# Substitutions in a minibinder against an actinomycete DUF1579 protein

The site on this DUF1579 domain-containing protein from Actinomycetes posed a mixed chemical problem. Aromatic and aliphatic side chains lay among loops bearing both acidic and basic groups, so a binder had to cover nonpolar surface while leaving charged groups either paired or open to water.

Target sequence: MALHETYETPAPVTVPTPAATPAPGRDFDFLVGTWEVANRWRTDFLDGSSDWEEFPAVSRVSGHFGGAANFDEIEFPTKGFAGLTLGLYDPATGDWSLHWASRRTGTLFPPVVGRFEDGRGVFYGEDTHDGLPVRVRFVWSRITATSALWEQAFSVDGGTTWLTNWTMALTRTRPAPAPAP

Starting minibinder, 64 residues: MIDPYDSPFARIIRILAAIVRAEIRAIKERSDDPNDPRPPYNPEDEEEMRILYLLLFALKKLFA

Computed backbone of the complex, before any changes:
């Protein structure tokens, strides 16, 4: 009996349906529910020498499209404002797009686009802050049934260096509901 | 051995950076909600902020 062993290049990781990938659009199922949020942000988003400020928020997330969309409403009671984020899964690319709006402006910010790998979600976008073009990075990490971490960073040099300027430590306040139908 | 944060050059750069930071704070306080680090929006303040940040970044490179 001859052993048929050949060297093969692994299948491209960009294929949206490799056998090890869970059901499409379920990466954000963990986020559905209600959360207490411990915020920290730099008082100047572009200056790594600026102080950190801490404040609470409450987040309420609903799942839609069988998990391929989500809607996050966050309120900042000590800051007197709120925000909305729509998450959309694109089955053609395997990417999520995250579209944020502030109650203050009533408009959508440029989205961030990215994906989850090994329980960590990384998303990139472009924006202008205080008159400067910036690259934006969101990271979701440390995800458990009851906790998660979100981080925002800016780059002013085309992604060569990054300044983390906002973090949210999420703690679930009620059990996660069943995924949306 | 001289502490790089305690040299006369380093002290001058810190003073200049502090002046630039104080001006950035003053613009933010007069033109926006002080509890929201989102940018102020009129074009004159936005251009002034851009120039001040470019100066601040140049000063910070002098420590690199």
């Amino acid at each position: 009996m001859a052993l048929h062993e050949t060297y093969e290049t692994p299948a491209p990781v960009t294929v949206p349906t490799p056998a090890a990938t869970p059901a499409p659009g379920r990466d954000f199922d963990f986020l559905v529910g209600t959360w207490e949020v411990a915020n920290r942000w730099r008082t100047d988003f572009l200056d790594g020498s600026s102080d950190w400020e801490e404040f609470p928020a409450v987040s309420r997330v609903s799942g839609h499209f069988g998990g391929a969309a989500n809607f996050d409403e966050i309120e900042f009671p000590t800051k007197g404002f709120a925000g909305l984020t729509l998450g959309l899964y694109d089955p053609a690319t395997g990417d999520w797009s995250l579209h944020w709006a502030s109650r203050r402006t009533g408009t959508l910010f440029p989205p961030v686009v990215g994906r989850f790998e090994d329980g960590r979600g990384v998303f990139y976008g472009e924006d202008t802050h205080d008159g400067l073009p910036v690259r934006v990075r969101f990271v979701w990490s440390r995800i458990t049934a009851t906790s998660a971490l979100w981080e925002q960073a800016f780059s002013v040099d085309g992604g060569t260096t990054w300044l983390t300027n906002w973090t949210m430590a999420l703690t679930r306040t009620r059990p996660a509901p069943a995924p949306a139908p | 051995m001289i502490d790089p944060y305690d040299s006369p050059f380093a002290r001058i750069i810190r003073i200049l950076a502090a002046i630039v930071r104080a001006e950035i704070r003053a613009i933010k306080e007069r033109s926006d909600d002080p509890n929201d680090p989102r940018p102020p929006y009129n074009p004159e303040d936005e251009e002034e902020m851009r120039i001040l940040y470019l100066l601040l970044f140049a000063l910070k490179k002098l420590f690199a």

All structures and outcomes below came from a computational model and remain unverified by experiment. The starting binder could not be placed reliably on the target. Each design was made from, and compared with, the parent sequence, meaning the best one found up to that point.

## P39→Y

Replacing P39 in the binder's loop with tyrosine was expected to reduce affinity, and the starting sequence remained the parent. The substitution exchanged a backbone-restraining proline for a large aromatic residue. Neither version had a dependable binding mode, so no contact explained the difference.

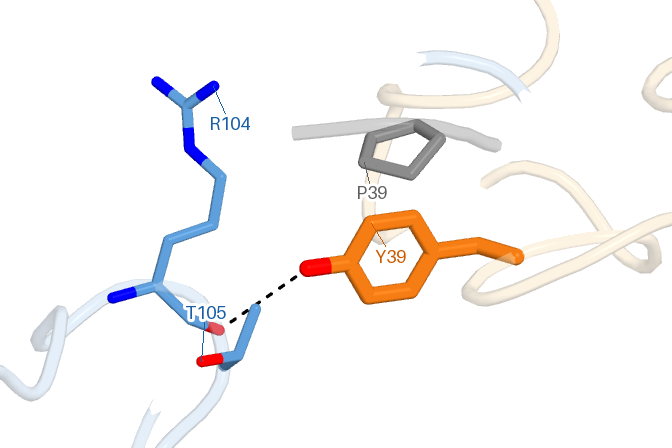
P39→Y near target R104 and T105, with the old binder overlaid on the new pose; close-ups show the old side chain in gray, the new one in orange and target residues in blue. These views use one predicted model apiece and draw its polar contacts as dashes; the text counts only contacts that most of the models share.

## D33→Y

The loop substitution D33→Y was expected to enhance affinity and was carried forward. The binder now took up a defined position, with Y33 resting against target R104. An aromatic ring offers arginine a broad surface to lie on, which may have helped seat the loop.

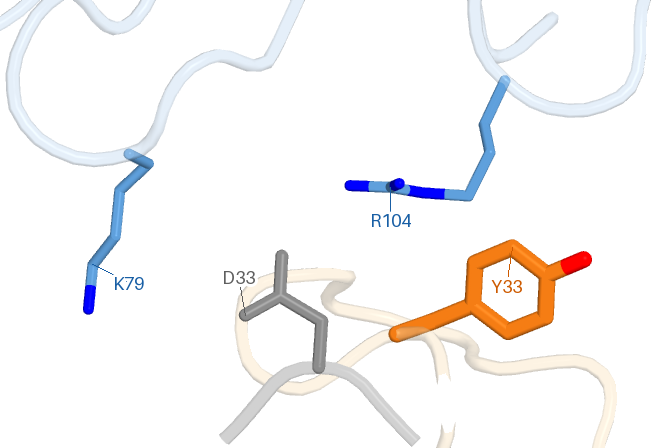
D33→Y with target K79 and R104.

## Y33→W/E46→H/R50→L

Expected affinity fell with Y33→W/E46→H/R50→L, so the parent sequence was retained. W33 left target R104 to lie against F45 and H129 and hydrogen-bond to the T43 backbone. In the binder's second helix, H46 added target D130 to the existing G131 contact, while L50 kept target L132 but lost G131. Binder D32, P34 and D36 also gained interactions. These additions did not account for the decline, and no single substitution could be blamed.

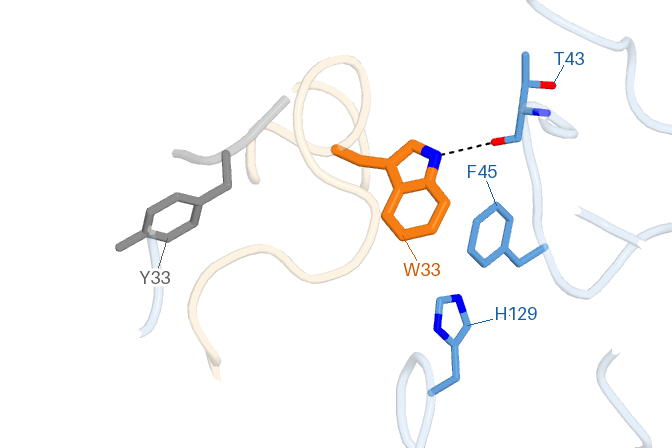
Y33→W with target T43, F45 and H129, the old binder overlaid on the new pose.

## M49→K/Y53→N

M49→K/Y53→N, both in the second helix, was expected to reduce affinity greatly and was discarded. In the parent sequence, M49 lay against target D130, while Y53 hydrogen-bonded to target D44 and D130 and touched L46 and L132. The variant had no reliable placement. Asparagine probably lacked the reach and nonpolar surface to replace tyrosine, although K49 may also have contributed.

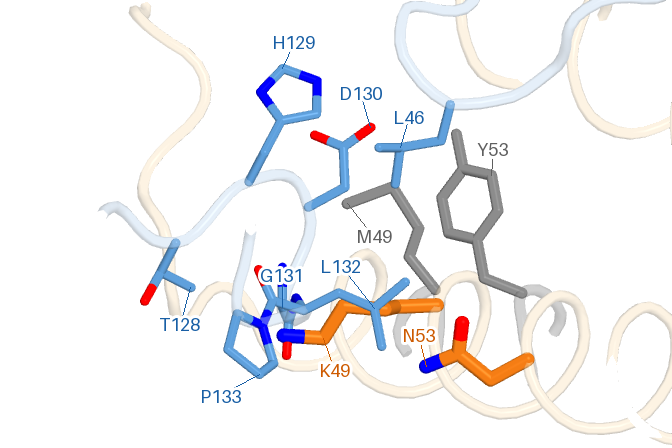
M49→K/Y53→N overlaid on the parent's pose, near target L46, D130 and L132.

## M49→N/R50→Y

A large reduction in affinity was predicted for M49→N/R50→Y, which was not kept. Binder M49 had contacted target D130, and R50 had lain along target G131 and L132. After substitution, the model no longer settled on a binding mode. Long, flexible side chains may have fitted this target loop better than a short amide paired with a bulky ring.

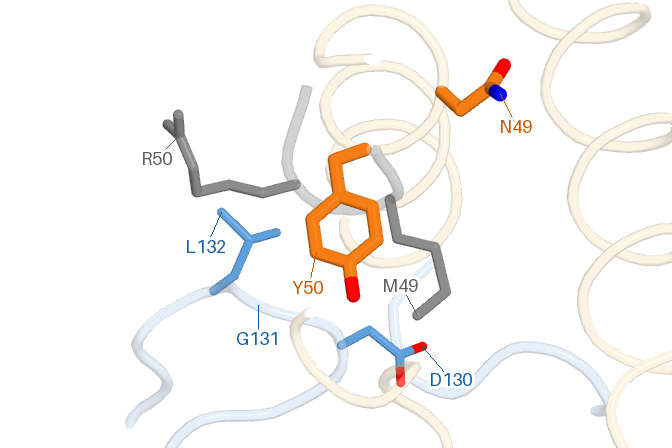
M49→N/R50→Y overlaid on the parent's pose, with target D130, G131 and L132.

## R38→F/M49→L

R38→F/M49→L was expected to enhance affinity and became the parent sequence. In the binder's loop, R38 had touched target F109 and F154 and formed a salt bridge with D127. F38 instead nestled among target F45, W100, F109, H129 and W166, with its backbone hydrogen-bonded to R104. L49 preserved the contact with target D130, and binder D36 and P40 gained contacts with target F81 and R104, respectively. Placing a neutral ring in an aromatic pocket was the likeliest benefit, though it was not tested apart from L49.

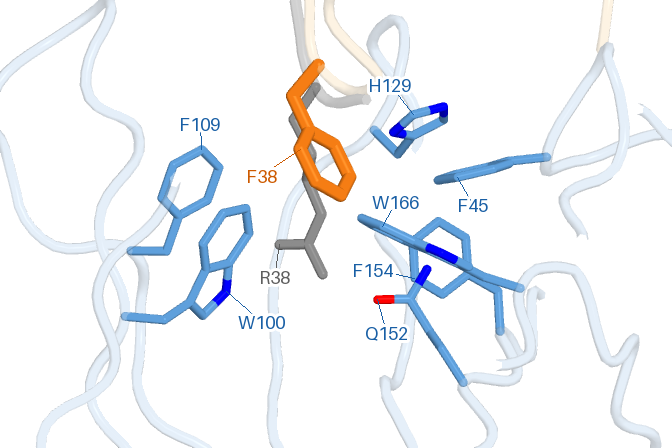
R38→F among target F45, W100, F109, H129, F154 and W166.

## Y53→E/L56→Y

The second-helix pair Y53→E/L56→Y was expected to reduce affinity sharply and was rejected. No trustworthy complex remained. Binder L56 had only grazed target D47, whereas Y53 had bridged target D44 and D130. Glutamate removed the ring and would have brought a negative charge between two carboxylates, a plausible source of repulsion. The share due to Y56 was unresolved.

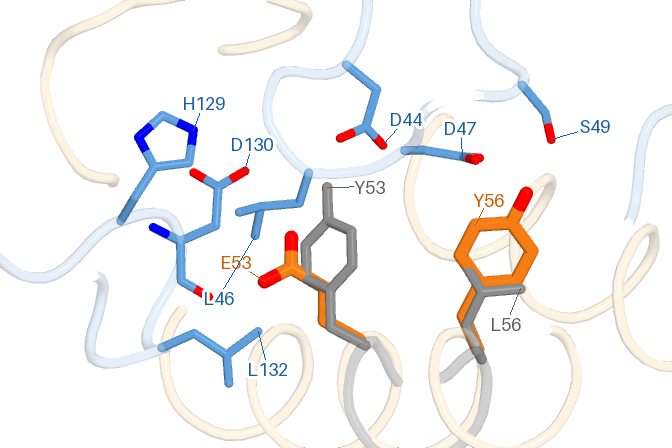
Y53→E/L56→Y overlaid on the parent's pose, near target D44, L46, D47, D130 and L132.

## R21→H/L49→M

With R21→H/L49→M, predicted affinity declined and the parent sequence stood. In the first helix, R21 had formed a salt bridge with target D47 and a hydrogen bond with target S49. The shorter, mostly neutral histidine made only a hydrogen bond to D47. Binder M49 still touched target D130, but binder E46 lost contact with target G131. Loss of the charge pair may have mattered, as may the return to methionine.

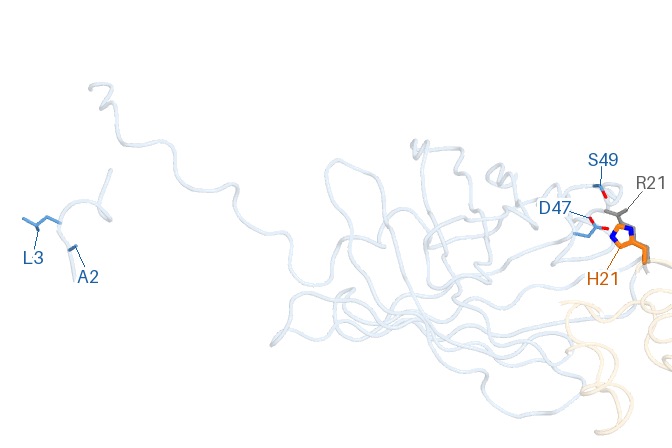
R21→H with target A2, L3, D47 and S49.

## R50→M/Y53→I

Affinity was expected to drop steeply with R50→M/Y53→I, and neither substitution was kept. The binder's placement became uncertain. Isoleucine is hydrophobic but cannot reproduce the hydrogen bonds from Y53 to target D44 and D130, suggesting that nonpolar bulk alone was insufficient. Methionine also removed a positive charge beside target G131 and L132, so the cause could not be assigned to one position.

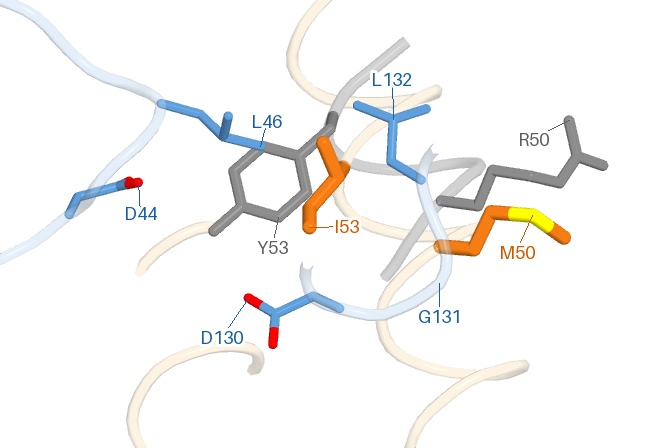
R50→M/Y53→I with target D44, L46, D130, G131 and L132.

## R21→K/N35→Q

R21→K/N35→Q was expected to reduce affinity greatly and was set aside. K21 preserved the salt bridge to target D47 and the hydrogen bond to S49. In the binder's loop, N35 had lain against target K79 and hydrogen-bonded to its backbone, whereas Q35 scarcely reached that residue. Binder D36 lost target F81, and binder P37 lost target W166. The extra methylene may have disturbed the loop's fit, although a cost from lysine could not be excluded.

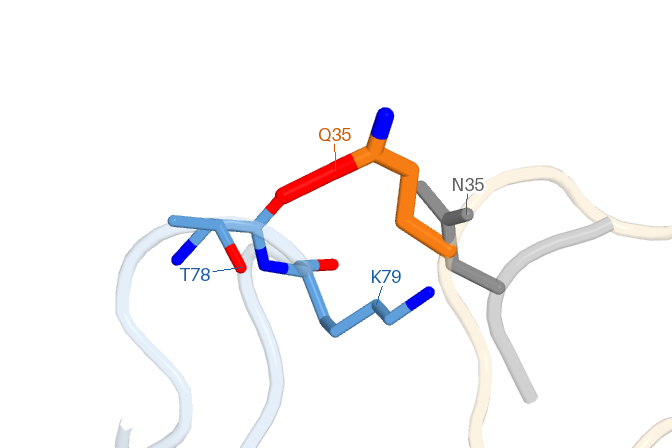
N35→Q with target T78 and K79.

## Y5→K/Y33→L

The model predicted reduced affinity for Y5→K/Y33→L, leaving the parent sequence unchanged. Loop position 5 had no persistent target contact in either form. L33 still touched target R104, but binder P37 lost target F81 and W166, and binder P40 lost R104. Leucine may have supported the surrounding loop less well than tyrosine, though an indirect effect of K5 remained possible.

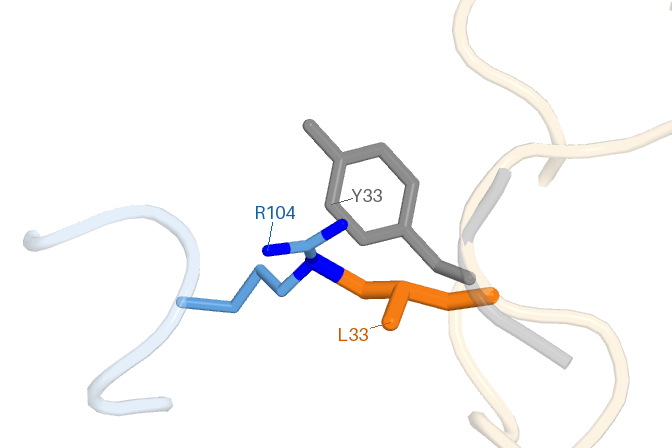
Y33→L with target R104.

## A17→L/D36→E

A17→L/D36→E was expected to enhance affinity, and both substitutions were adopted. Position 17, in the first helix, made no lasting target contact before or after. In the loop, E36 kept the aspartate's contact with target F81 and its salt bridge with R104. Binder L56 settled against target D47, while F38 lost its backbone hydrogen bond to R104. These changes offered no clear explanation for the gain.

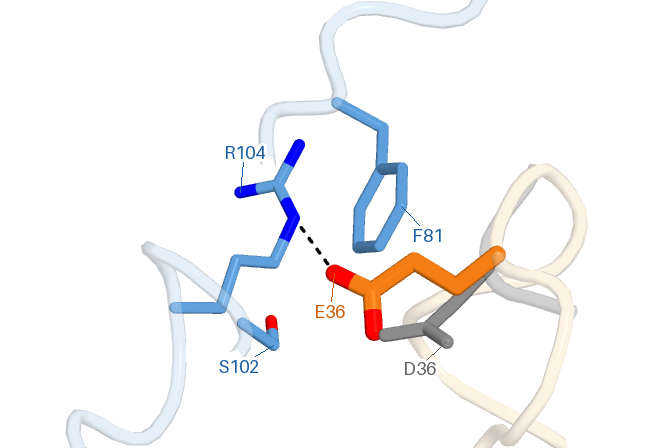
D36→E with target F81, S102 and R104.

## K28→H/E36→D/K60→Q

Enhanced affinity was predicted for K28→H/E36→D/K60→Q, which became the parent sequence. In the first helix, salt bridges from K28 to target D44 and D130 gave way to a hydrogen bond from H28 to D130. In the second, Q60 likewise replaced a salt bridge to target D47 with a hydrogen bond. The restored D36 kept the same partners as E36.

Binder Y33 moved from target R104 to lie against H129, hydrogen-bonding to it and to the F45 backbone, while binder P37 lost target F81 and W166. This rearrangement may have outweighed the lost salt bridges, which often contribute little when exposed to water.

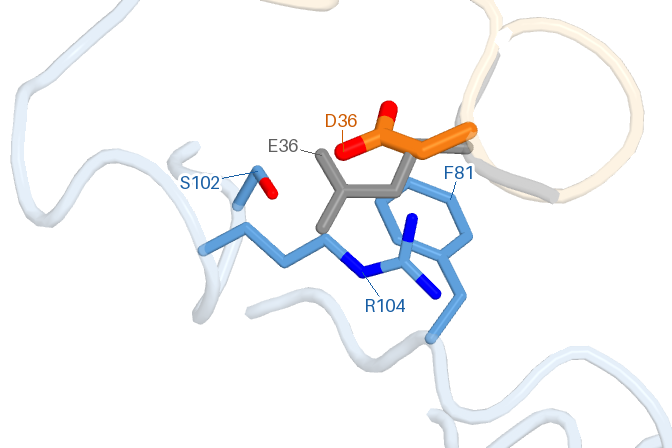
E36→D with target F81, S102 and R104.

## I15→E/L56→M

I15→E/L56→M was expected to leave affinity about the same and was not adopted. Position 15, in the first helix, had no consistent target contact with either side chain, and M56 rested against target D47 as leucine had. Both substitutions appeared to be tolerated, at least together.

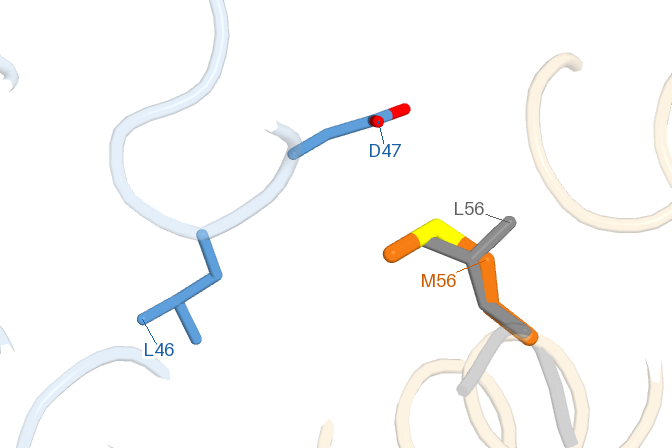
L56→M with target L46 and D47.

## H28→K/L56→M

H28→K/L56→M was expected to reduce affinity, so the parent sequence was retained. K28 recovered its salt bridges to target D44 and D130, and M56 stayed against target D47. Binder Y33 returned to target R104, giving up its bonds to F45 and H129, and binder P37 regained target F81 and W166. Because M56 had appeared harmless in the preceding design, lysine was the likelier cause, perhaps through its influence on where Y33 sat.

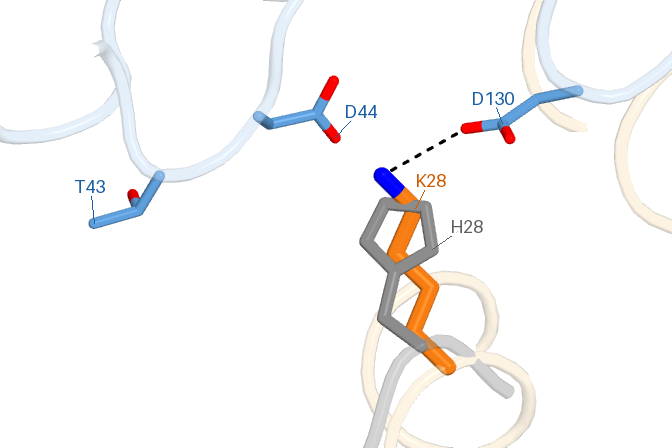
H28→K with target T43, D44 and D130.

## A17→L/K28→H/D33→Y/R38→F/M49→L/K60→Q

The best design overall arose from the K28→H/E36→D/K60→Q step and differed from the start by these six substitutions. Its interface was modelled with confidence, and its expected affinity was far higher than that of the starting binder.

Final sequence: MIDPYDSPFARIIRILLAIVRAEIRAIHERSDYPNDPFPPYNPEDEEELRILYLLLFALQKLFA

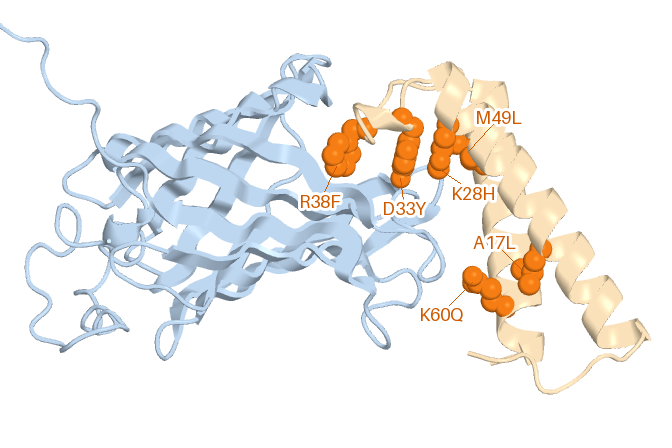
The final complex, with the target in pale blue, the binder in pale orange and side chains that differ from the start as orange spheres.

In the binder's loop, the predictions favored phenylalanine at position 38, within the pocket formed by target F45, W100, F109, H129 and W166. They also favored tyrosine at 33, the only gain isolated by a single substitution, which ultimately engaged target H129 and the F45 backbone. Short polar residues accompanied these rings, with N35 beside target K79 and both D32 and D36 paired with target R104. Glutamate was also accommodated at 36.

On the helices, the favored arrangement had Y53 hydrogen-bonded to target D44 and D130, R21 paired with target D47, and R50 beside target G131. Binder L49, L54, L56 and F57 supplied packing, while H28 and Q60 met target carboxylates with hydrogen bonds.

The predictions argued against replacing Y53, R50, R21 or N35, although each was changed only alongside other substitutions. They also cautioned against assuming that an acidic patch calls for lysine, or that added contacts alone will raise expected affinity.